Changes to an antibody Fv directed at a glutaredoxin

The target is a glutaredoxin from an unclassified Mesorhizobium.

Target sequence: MRKIEIYGRQGCTPCANAKKFCAEHGFNFVYRDVIEDPQARAEMLARNPKATTVPQIFIGDTLVGGYAELSGRPLNELQQMIGE

Starting Fv, with its heavy chain (HC) and light chain (LC) each numbered sequentially: VH: EVQLQESGPSLVKPSQTLSLTCSVTGDSITKDEWSWIRKFPGNKLEYMGYISSKGHIYYHPSLKSRISITRDTSKNQYYLQLNSVTTEDTATYYCARDDFDYWGQGTSVTVSS VL: DIVLTQSPATLSVTPGDSVSLSCRASQSVFIHLHWYQQKSHESPRLLIKYTNELASGIPSRFSGSGSGTDFTLSINSVETEDFGMYFCQQEGIDTYTFGGGTKLEIK

Computed backbone of the complex, before any changes:
Amino acid sequence: MRKIEIYGRQGCTPCANAKKFCAEHGFNFVYRDVIEDPQARAEMLARNPKATTVPQIFIGDTLVGGYAELSGRPLNELQQMIGE
Amino acid sequence: EVQLQESGPSLVKPSQTLSLTCSVTGDSITKDEWSWIRKFPGNKLEYMGYISSKGHIYYHPSLKSRISITRDTSKNQYYLQLNSVTTEDTATYYCARDDFDYWGQGTSVTVSS
Amino acid sequence: DIVLTQSPATLSVTPGDSVSLSCRASQSVFIHLHWYQQKSHESPRLLIKYTNELASGIPSRFSGSGSGTDFTLSINSVETEDFGMYFCQQEGIDTYTFGGGTKLEIK
């Protein structure tokens, strides 16, 4: 199964909403704080060099986007991207 | 309730260092991100920088050569130093919490001979 | 650097009028655009966060819309306490910038 990775920061409402969305649907996720962890910031930018905002959300190696892109996908599509 | 209060001189001479203190009550400064913002005559706002909950610092690139932000967690205070000031640094200076939901009242600083 | 351009610089209106204030970003900020009000001799007050979310305690006559590079703050039926400065502000990963402001004044 692929995990959801959320790159975010403190004080970011869409970042908190992404975590809440994953918890509410039983999706396992890893949260990386890009302000408090410089390694997380470098990794996020290596994976999406065009990123200008947080959150940046990945399922496996696939960039989903921000919270709107995550929450706007049909749940069956998200489940398929995560796998079994 | 979180409250912020700026303090420091109201008048600074050109080429000197402006030093300001933000005193925070109602929570620990180690739990949030804390910013400095200034408003120029003519109502223009400029974001200056922040110190994170773990002490990581960001400075706006336009100020990076002159600005320093530090904190003293035992006093629950954080500080702004701006070196080599000119009359163009005349502004009202604000401290603010991470999502800008809490601001200090502001302190007016004039840079003049 | 992201530049936020606010227009108009000044809006003169009568209480009861409805107005729209514009904020344009030099590149996409997605939904990461906030609006503040600042009255004379006061600190800025957060009005709208993330394009269209009213901050706590803000009257429903305020609303926000837009995305990407074009954003609007709307005030439906301006009240006398609404006169003052309005600023937009973008939130990047670790950077913030403010627009130049719009002054809302009584006609």

The structures and all effects on binding described here are a prediction model's estimates, and none has been measured.

1. LC I31N leaves predicted binding about where it is. In the starting design, our reference, LC Ile31 of CDR-L1 only grazes the target's Pro14, and the asparagine finds no lasting partner. HC Asp32 also loses its hydrogen bond to the target's Gln10. Neither contact seems to matter much here, and the reference stays.

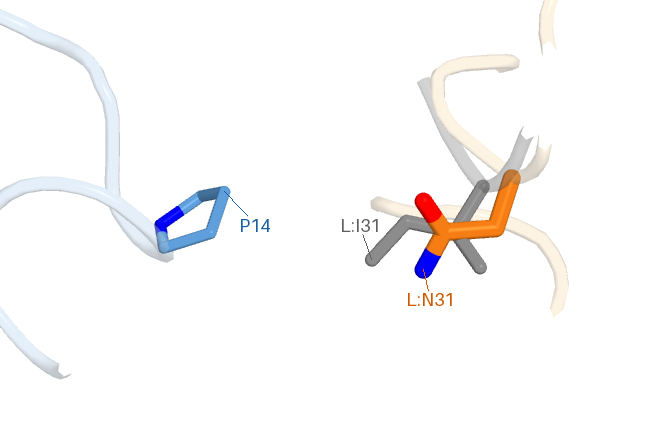
LC I31N beside the target's Pro14, with the old side chain in gray, the new one in orange and target residues in blue. The close-ups each come from a single predicted structure, whose polar contacts are dashed; some don't hold up in repeat predictions, and the text doesn't count them.

2. LC G92A is predicted to weaken binding sharply. LC Gly92, in CDR-L3, lies lightly against the target's Arg9, Thr52 and Thr53, and with alanine the model cannot place the Fv reliably. Its neighbor, LC Ile93, makes a main-chain hydrogen bond with the target's Thr52. Even a methyl group may crowd this close approach, or the loop may need a backbone conformation that favors glycine.

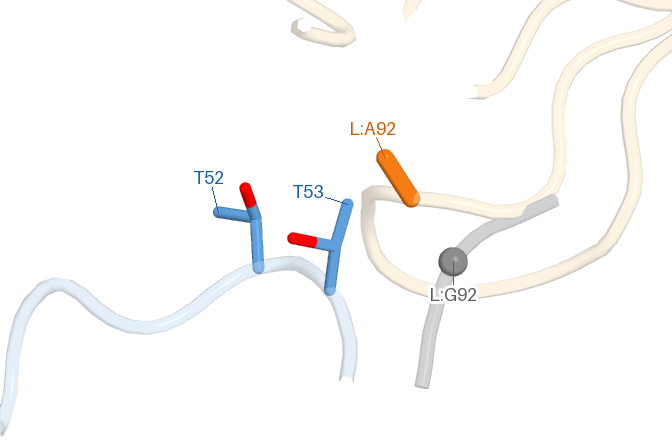
LC G92A laid onto the reference pose, with the target's Thr52 and Thr53.

3. HC S53T makes no real difference in the prediction. HC Ser53, in CDR-H2, hydrogen-bonds to the target's Glu36 through both backbone and side chain. Threonine keeps the backbone bond but trades the other for one to the target's Gln10, while HC Asp32 loses its own bond to that glutamine. It looks like an even exchange, and the change is not kept.

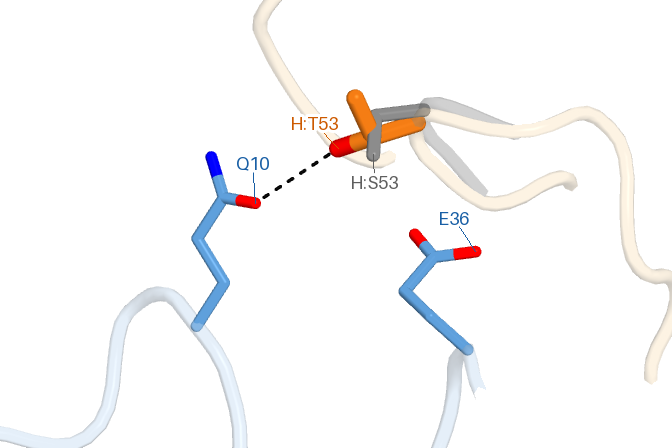
HC S53T with the target's Gln10 and Glu36.

4. With LC Y50D, the modelled interaction gets much weaker. LC Tyr50, in CDR-L2, rests against the target's helical residues Thr13 and Pro14 and hydrogen-bonds to the backbone of Thr13. The aspartate candidate has no dependable docked structure. A short, charged side chain presumably cannot replace the broad surface that an aromatic ring offers a proline.

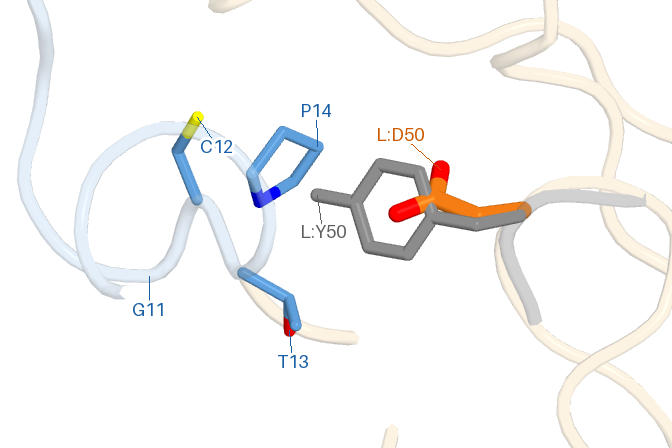
LC Y50D laid onto the reference pose, with the target's Gly11, Cys12, Thr13 and Pro14.

5. LC Y50L comes out far behind in the prediction, again without a trustworthy binding arrangement. Leucine is nonpolar, so the aspartate's charge is unlikely to be the whole problem at this position. Both replacements lack the flat ring that covers the target's Thr13 and Pro14 and the long reach of the tyrosine hydroxyl. Either feature, or both, may be needed.

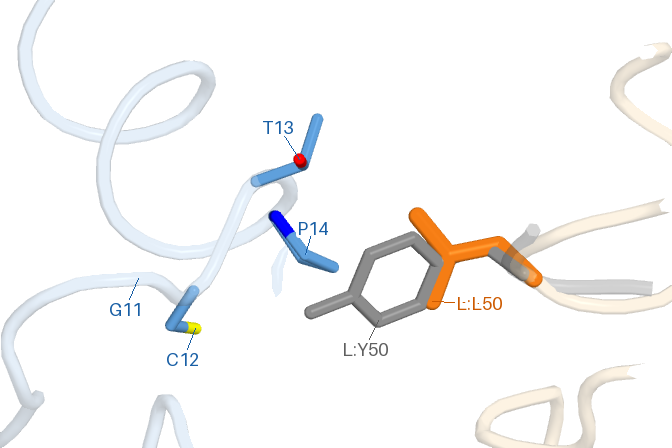
LC Y50L with the target's Gly11, Cys12, Thr13 and Pro14.

6. HC S52G is expected to reduce affinity. HC Ser52 hydrogen-bonds to the target's Glu36, which is also held by HC Ser53, Lys54 and His56 along CDR-H2. With glycine, the placement of the Fv becomes uncertain. Removing the hydroxyl takes a partner from the glutamate, and the added flexibility may loosen the loop around it.

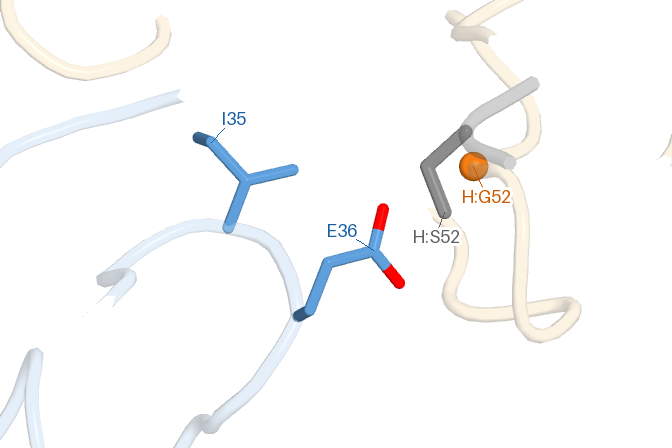
HC S52G with the target's Ile35 and Glu36.

7. HC S53K is predicted to strengthen binding greatly, and this candidate becomes the reference. Lysine gives up the serine's side-chain bond to the target's Glu36 but keeps the backbone bond, hydrogen-bonds to the target's Gln10 and lies along both residues. Threonine also reached Gln10, to no advantage, so the longer side chain probably matters. Its positive charge may suit the acidic surroundings too, although no salt bridge appears.

Contacts shift elsewhere as well. LC Ile31 settles against the target's Pro14, LC Tyr50 meets its Cys12, and LC Glu53 hydrogen-bonds to its Thr13. Hydrogen bonds are lost from the HC Lys31 backbone to the target's Gln10, from LC Tyr50 to its Thr13 backbone, and from the LC Ile93 backbone to its Arg9. Some of the benefit may therefore come from a reseating of the whole Fv.

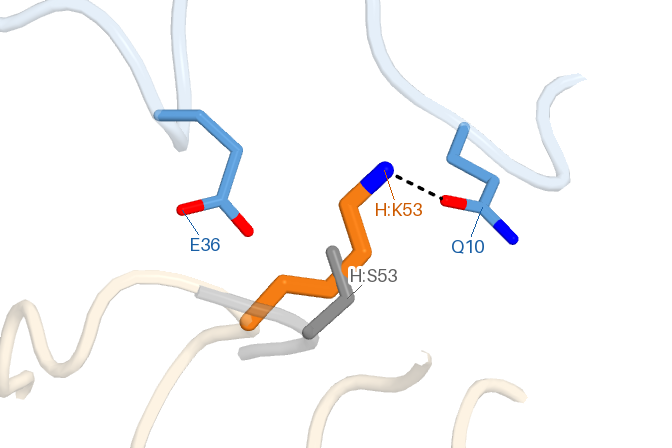
HC S53K with the target's Gln10 and Glu36.

8. For LC F30G, the predicted effect is negative. The ring of LC Phe30, in CDR-L1, leans on the target's Thr53, alongside LC His32 and LC Ile93. Glycine makes no persistent contact. The simplest reading is that the phenylalanine usefully covers part of this target loop, so it stays.

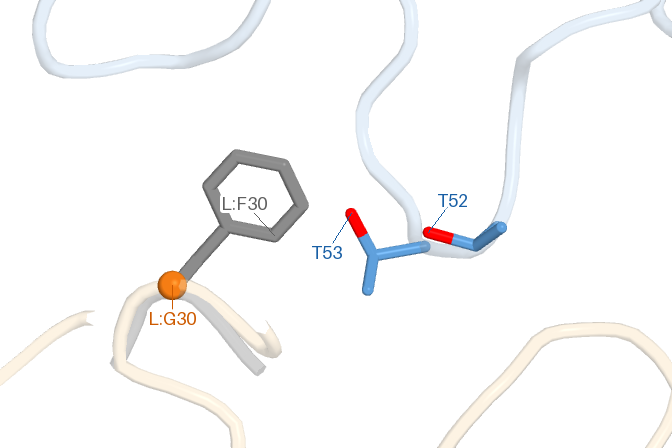
LC F30G with the target's Thr52 and Thr53.

9. LC G92E makes the modelled interaction far weaker. In the current reference, LC Gly92 just brushes the target's Thr52, and glutamate leaves the model with no settled way to dock the Fv. Since a small nonpolar side chain and a larger charged one both fare badly, the constraint is probably space or backbone geometry. A residue can matter a great deal while making very little contact.

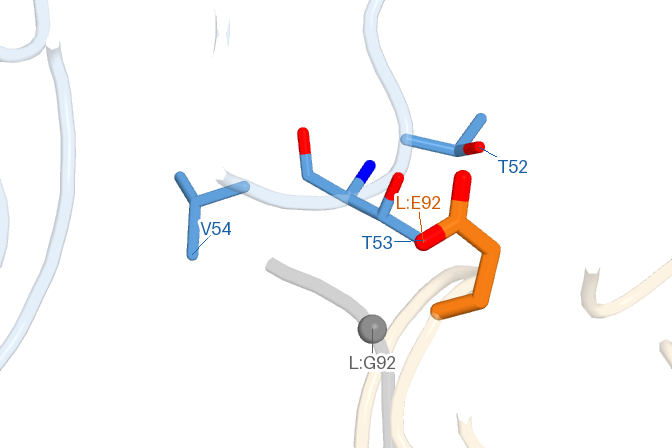
LC G92E laid onto the reference pose, with the target's Thr52, Thr53 and Val54.

10. HC S52P is expected to reduce affinity severely. Proline sits against the target's Ile35 in place of the serine's hydrogen bond to its Glu36. HC Lys53 and Lys54 both lose their backbone bonds to that glutamate, and HC Lys53 no longer lies along it. New hydrogen bonds form from HC Tyr50 to the target's Arg9, between the backbones of HC His56 and its Ile35, and from the LC Ser28 backbone to its Thr52, but they do not compensate. As with glycine the hydroxyl is gone, and proline's rigid ring probably also distorts the site that receives Glu36.

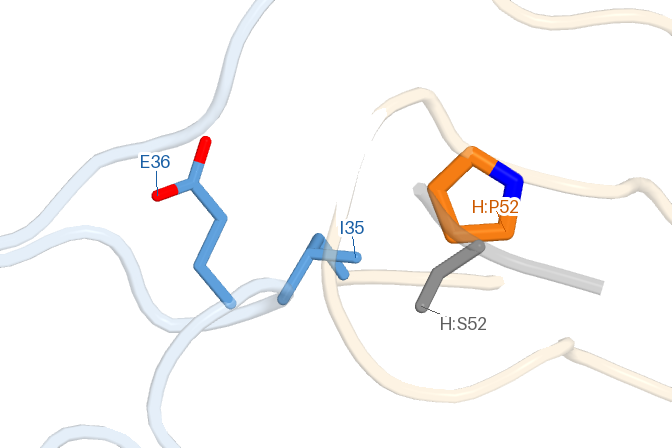
HC S52P with the target's Ile35 and Glu36.

11. LC I31T comes out ahead in the prediction and is carried forward in the new reference. LC Ile31 lies against the target's Pro14, whereas threonine has no stable contact with the target, so the contacts do not explain the gain. Polarity alone is a doubtful explanation, since asparagine was neutral, albeit in the earlier reference.

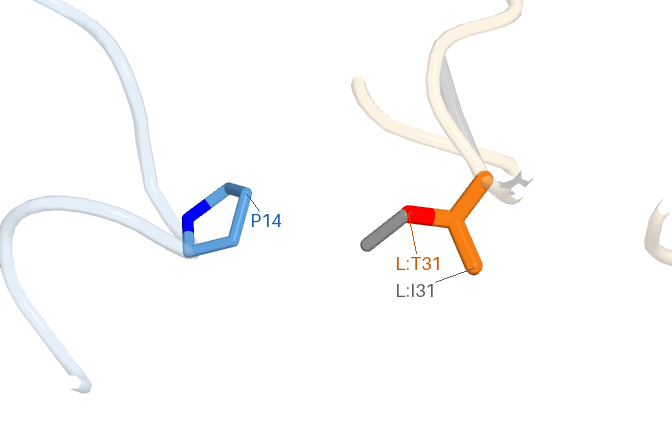
LC I31T beside the target's Pro14.

12. The predicted effect of LC E91W is strongly negative. LC Glu91, in CDR-L3, makes only glancing contact with the target's Arg9 and Thr53, and the tryptophan candidate cannot be docked with any certainty. The indole may be too bulky next to LC Gly92, or the negative charge near the arginine may be missed. This one change cannot separate the two.

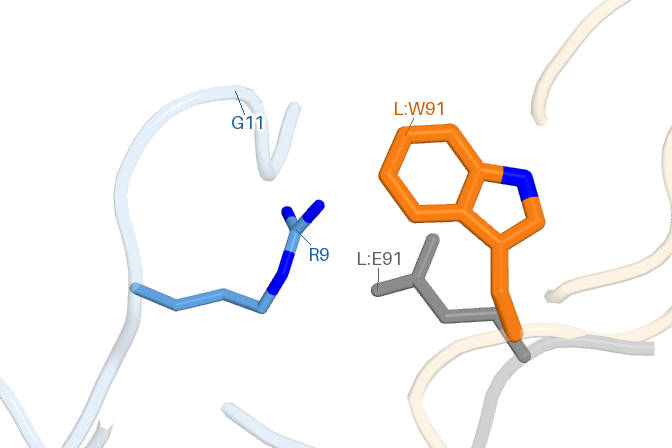
LC E91W laid onto the reference pose, with the target's Arg9 and Gly11.

13. HC E33I is expected to enhance affinity, and the reference now includes it. HC Glu33, in CDR-H1, formed a salt bridge with the target's Arg9 in the starting design, but by this stage it sits close to the like charge of the target's Glu36. Isoleucine instead fits against the target's Gln10 and Ile35. Relief of repulsion and added nonpolar contact are both plausible contributors.

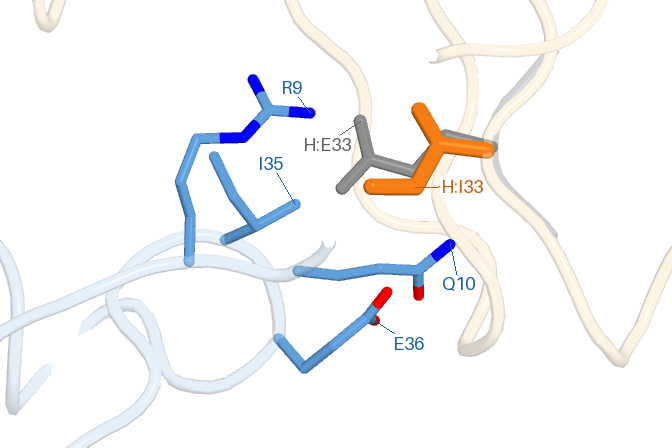
HC E33I with the target's Arg9, Gln10, Ile35 and Glu36.

14. With HC K53R, predicted binding is essentially unchanged. Arginine preserves the lysine's hydrogen bonds to the target's Gln10 and Glu36, still lies along Glu36, and adds salt bridges to the target's Asp33 and Glu36. The ion pairs may only repay the cost of shedding water and ordering the side chain. Either long, basic residue seems to serve, and lysine remains.

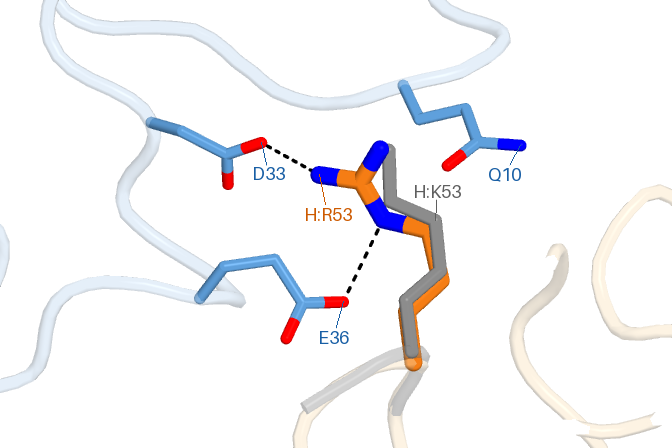
HC K53R with the target's Gln10, Asp33 and Glu36.

15. HC Y50I comes out level with the reference in the prediction and is not adopted. HC Tyr50, in CDR-H2, presses on the target's Ile35, which the smaller isoleucine scarcely reaches, and HC Ile33 loses its contact with the target's Gln10. However, HC Tyr58 now hydrogen-bonds to the backbone of the target's Ile35 and lies against that residue and its Arg41. This nearby ring appears to make up for the missing one.

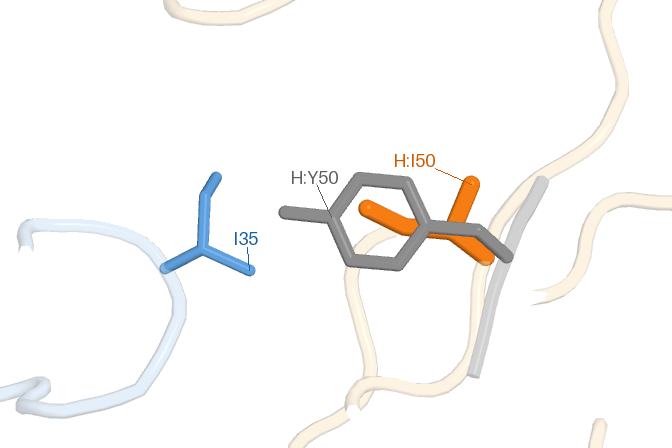
HC Y50I with the target's Ile35.

16. LC Y96W has no clear effect on the modelled interaction, so tyrosine stays. LC Tyr96, in CDR-L3, hydrogen-bonds to the target's Arg9, while tryptophan only skims it. HC Asp98 meanwhile gains a hydrogen bond to the target's Gln10. The tyrosine's bond is apparently either modest in value or offset by the new one.

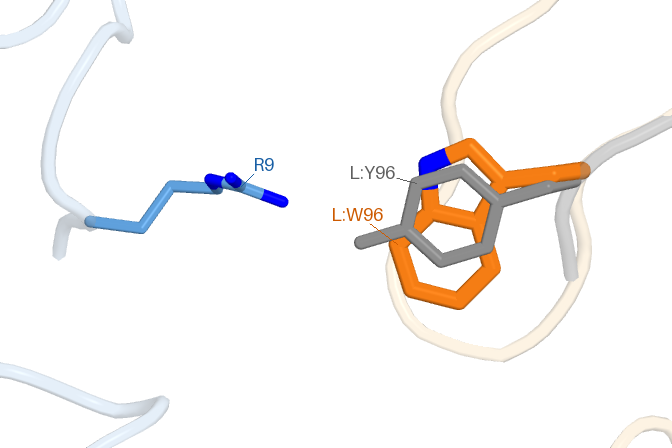
LC Y96W with the target's Arg9.

The best design combines HC E33I/S53K with LC I31T. It is predicted to bind far more strongly than the starting Fv, and its interface is modelled with confidence.

Final sequences: VH: EVQLQESGPSLVKPSQTLSLTCSVTGDSITKDIWSWIRKFPGNKLEYMGYISKKGHIYYHPSLKSRISITRDTSKNQYYLQLNSVTTEDTATYYCARDDFDYWGQGTSVTVSS VL: DIVLTQSPATLSVTPGDSVSLSCRASQSVFTHLHWYQQKSHESPRLLIKYTNELASGIPSRFSGSGSGTDFTLSINSVETEDFGMYFCQQEGIDTYTFGGGTKLEIK

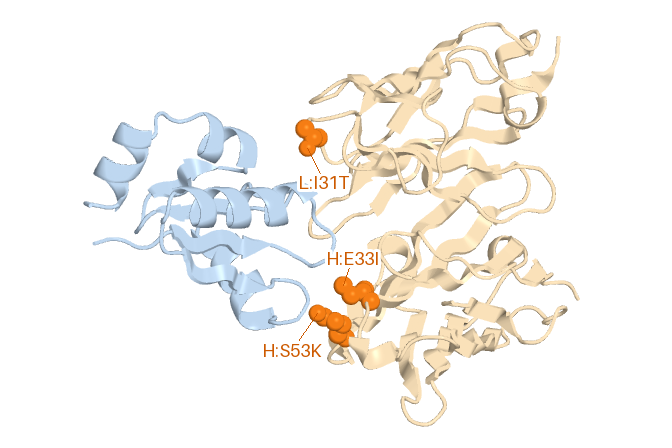
The whole final complex, with the target in pale blue, the Fv in pale orange and the side chains that differ from the start as orange spheres.

For this target, the predictions favor a CDR-H2 that closes around its Glu36, with serine at HC 52, a long basic side chain at HC 53 that also reaches its Gln10, and HC Lys54 and His56 alongside. At HC 33 they prefer nonpolar isoleucine, against the target's Gln10 and Ile35, to an acid near its Glu36. The target's Arg9 pairs with HC Asp98 and LC Tyr96 in the final model, though LC 96 tolerates tryptophan, as HC 50 tolerates isoleucine.

On the light chain, they favor tyrosine at LC 50 over the target's Cys12, Thr13 and Pro14, phenylalanine at LC 30 against its Thr53, and threonine at LC 31. LC His32 and Ile93, neither of them varied, hydrogen-bond to the target's backbone at Val54 and Thr52, respectively. The predictions argue against adding a side chain at LC Gly92, replacing LC Glu91 with bulky tryptophan, removing the rings at LC 30 or LC 50, and putting glycine or proline at HC 52.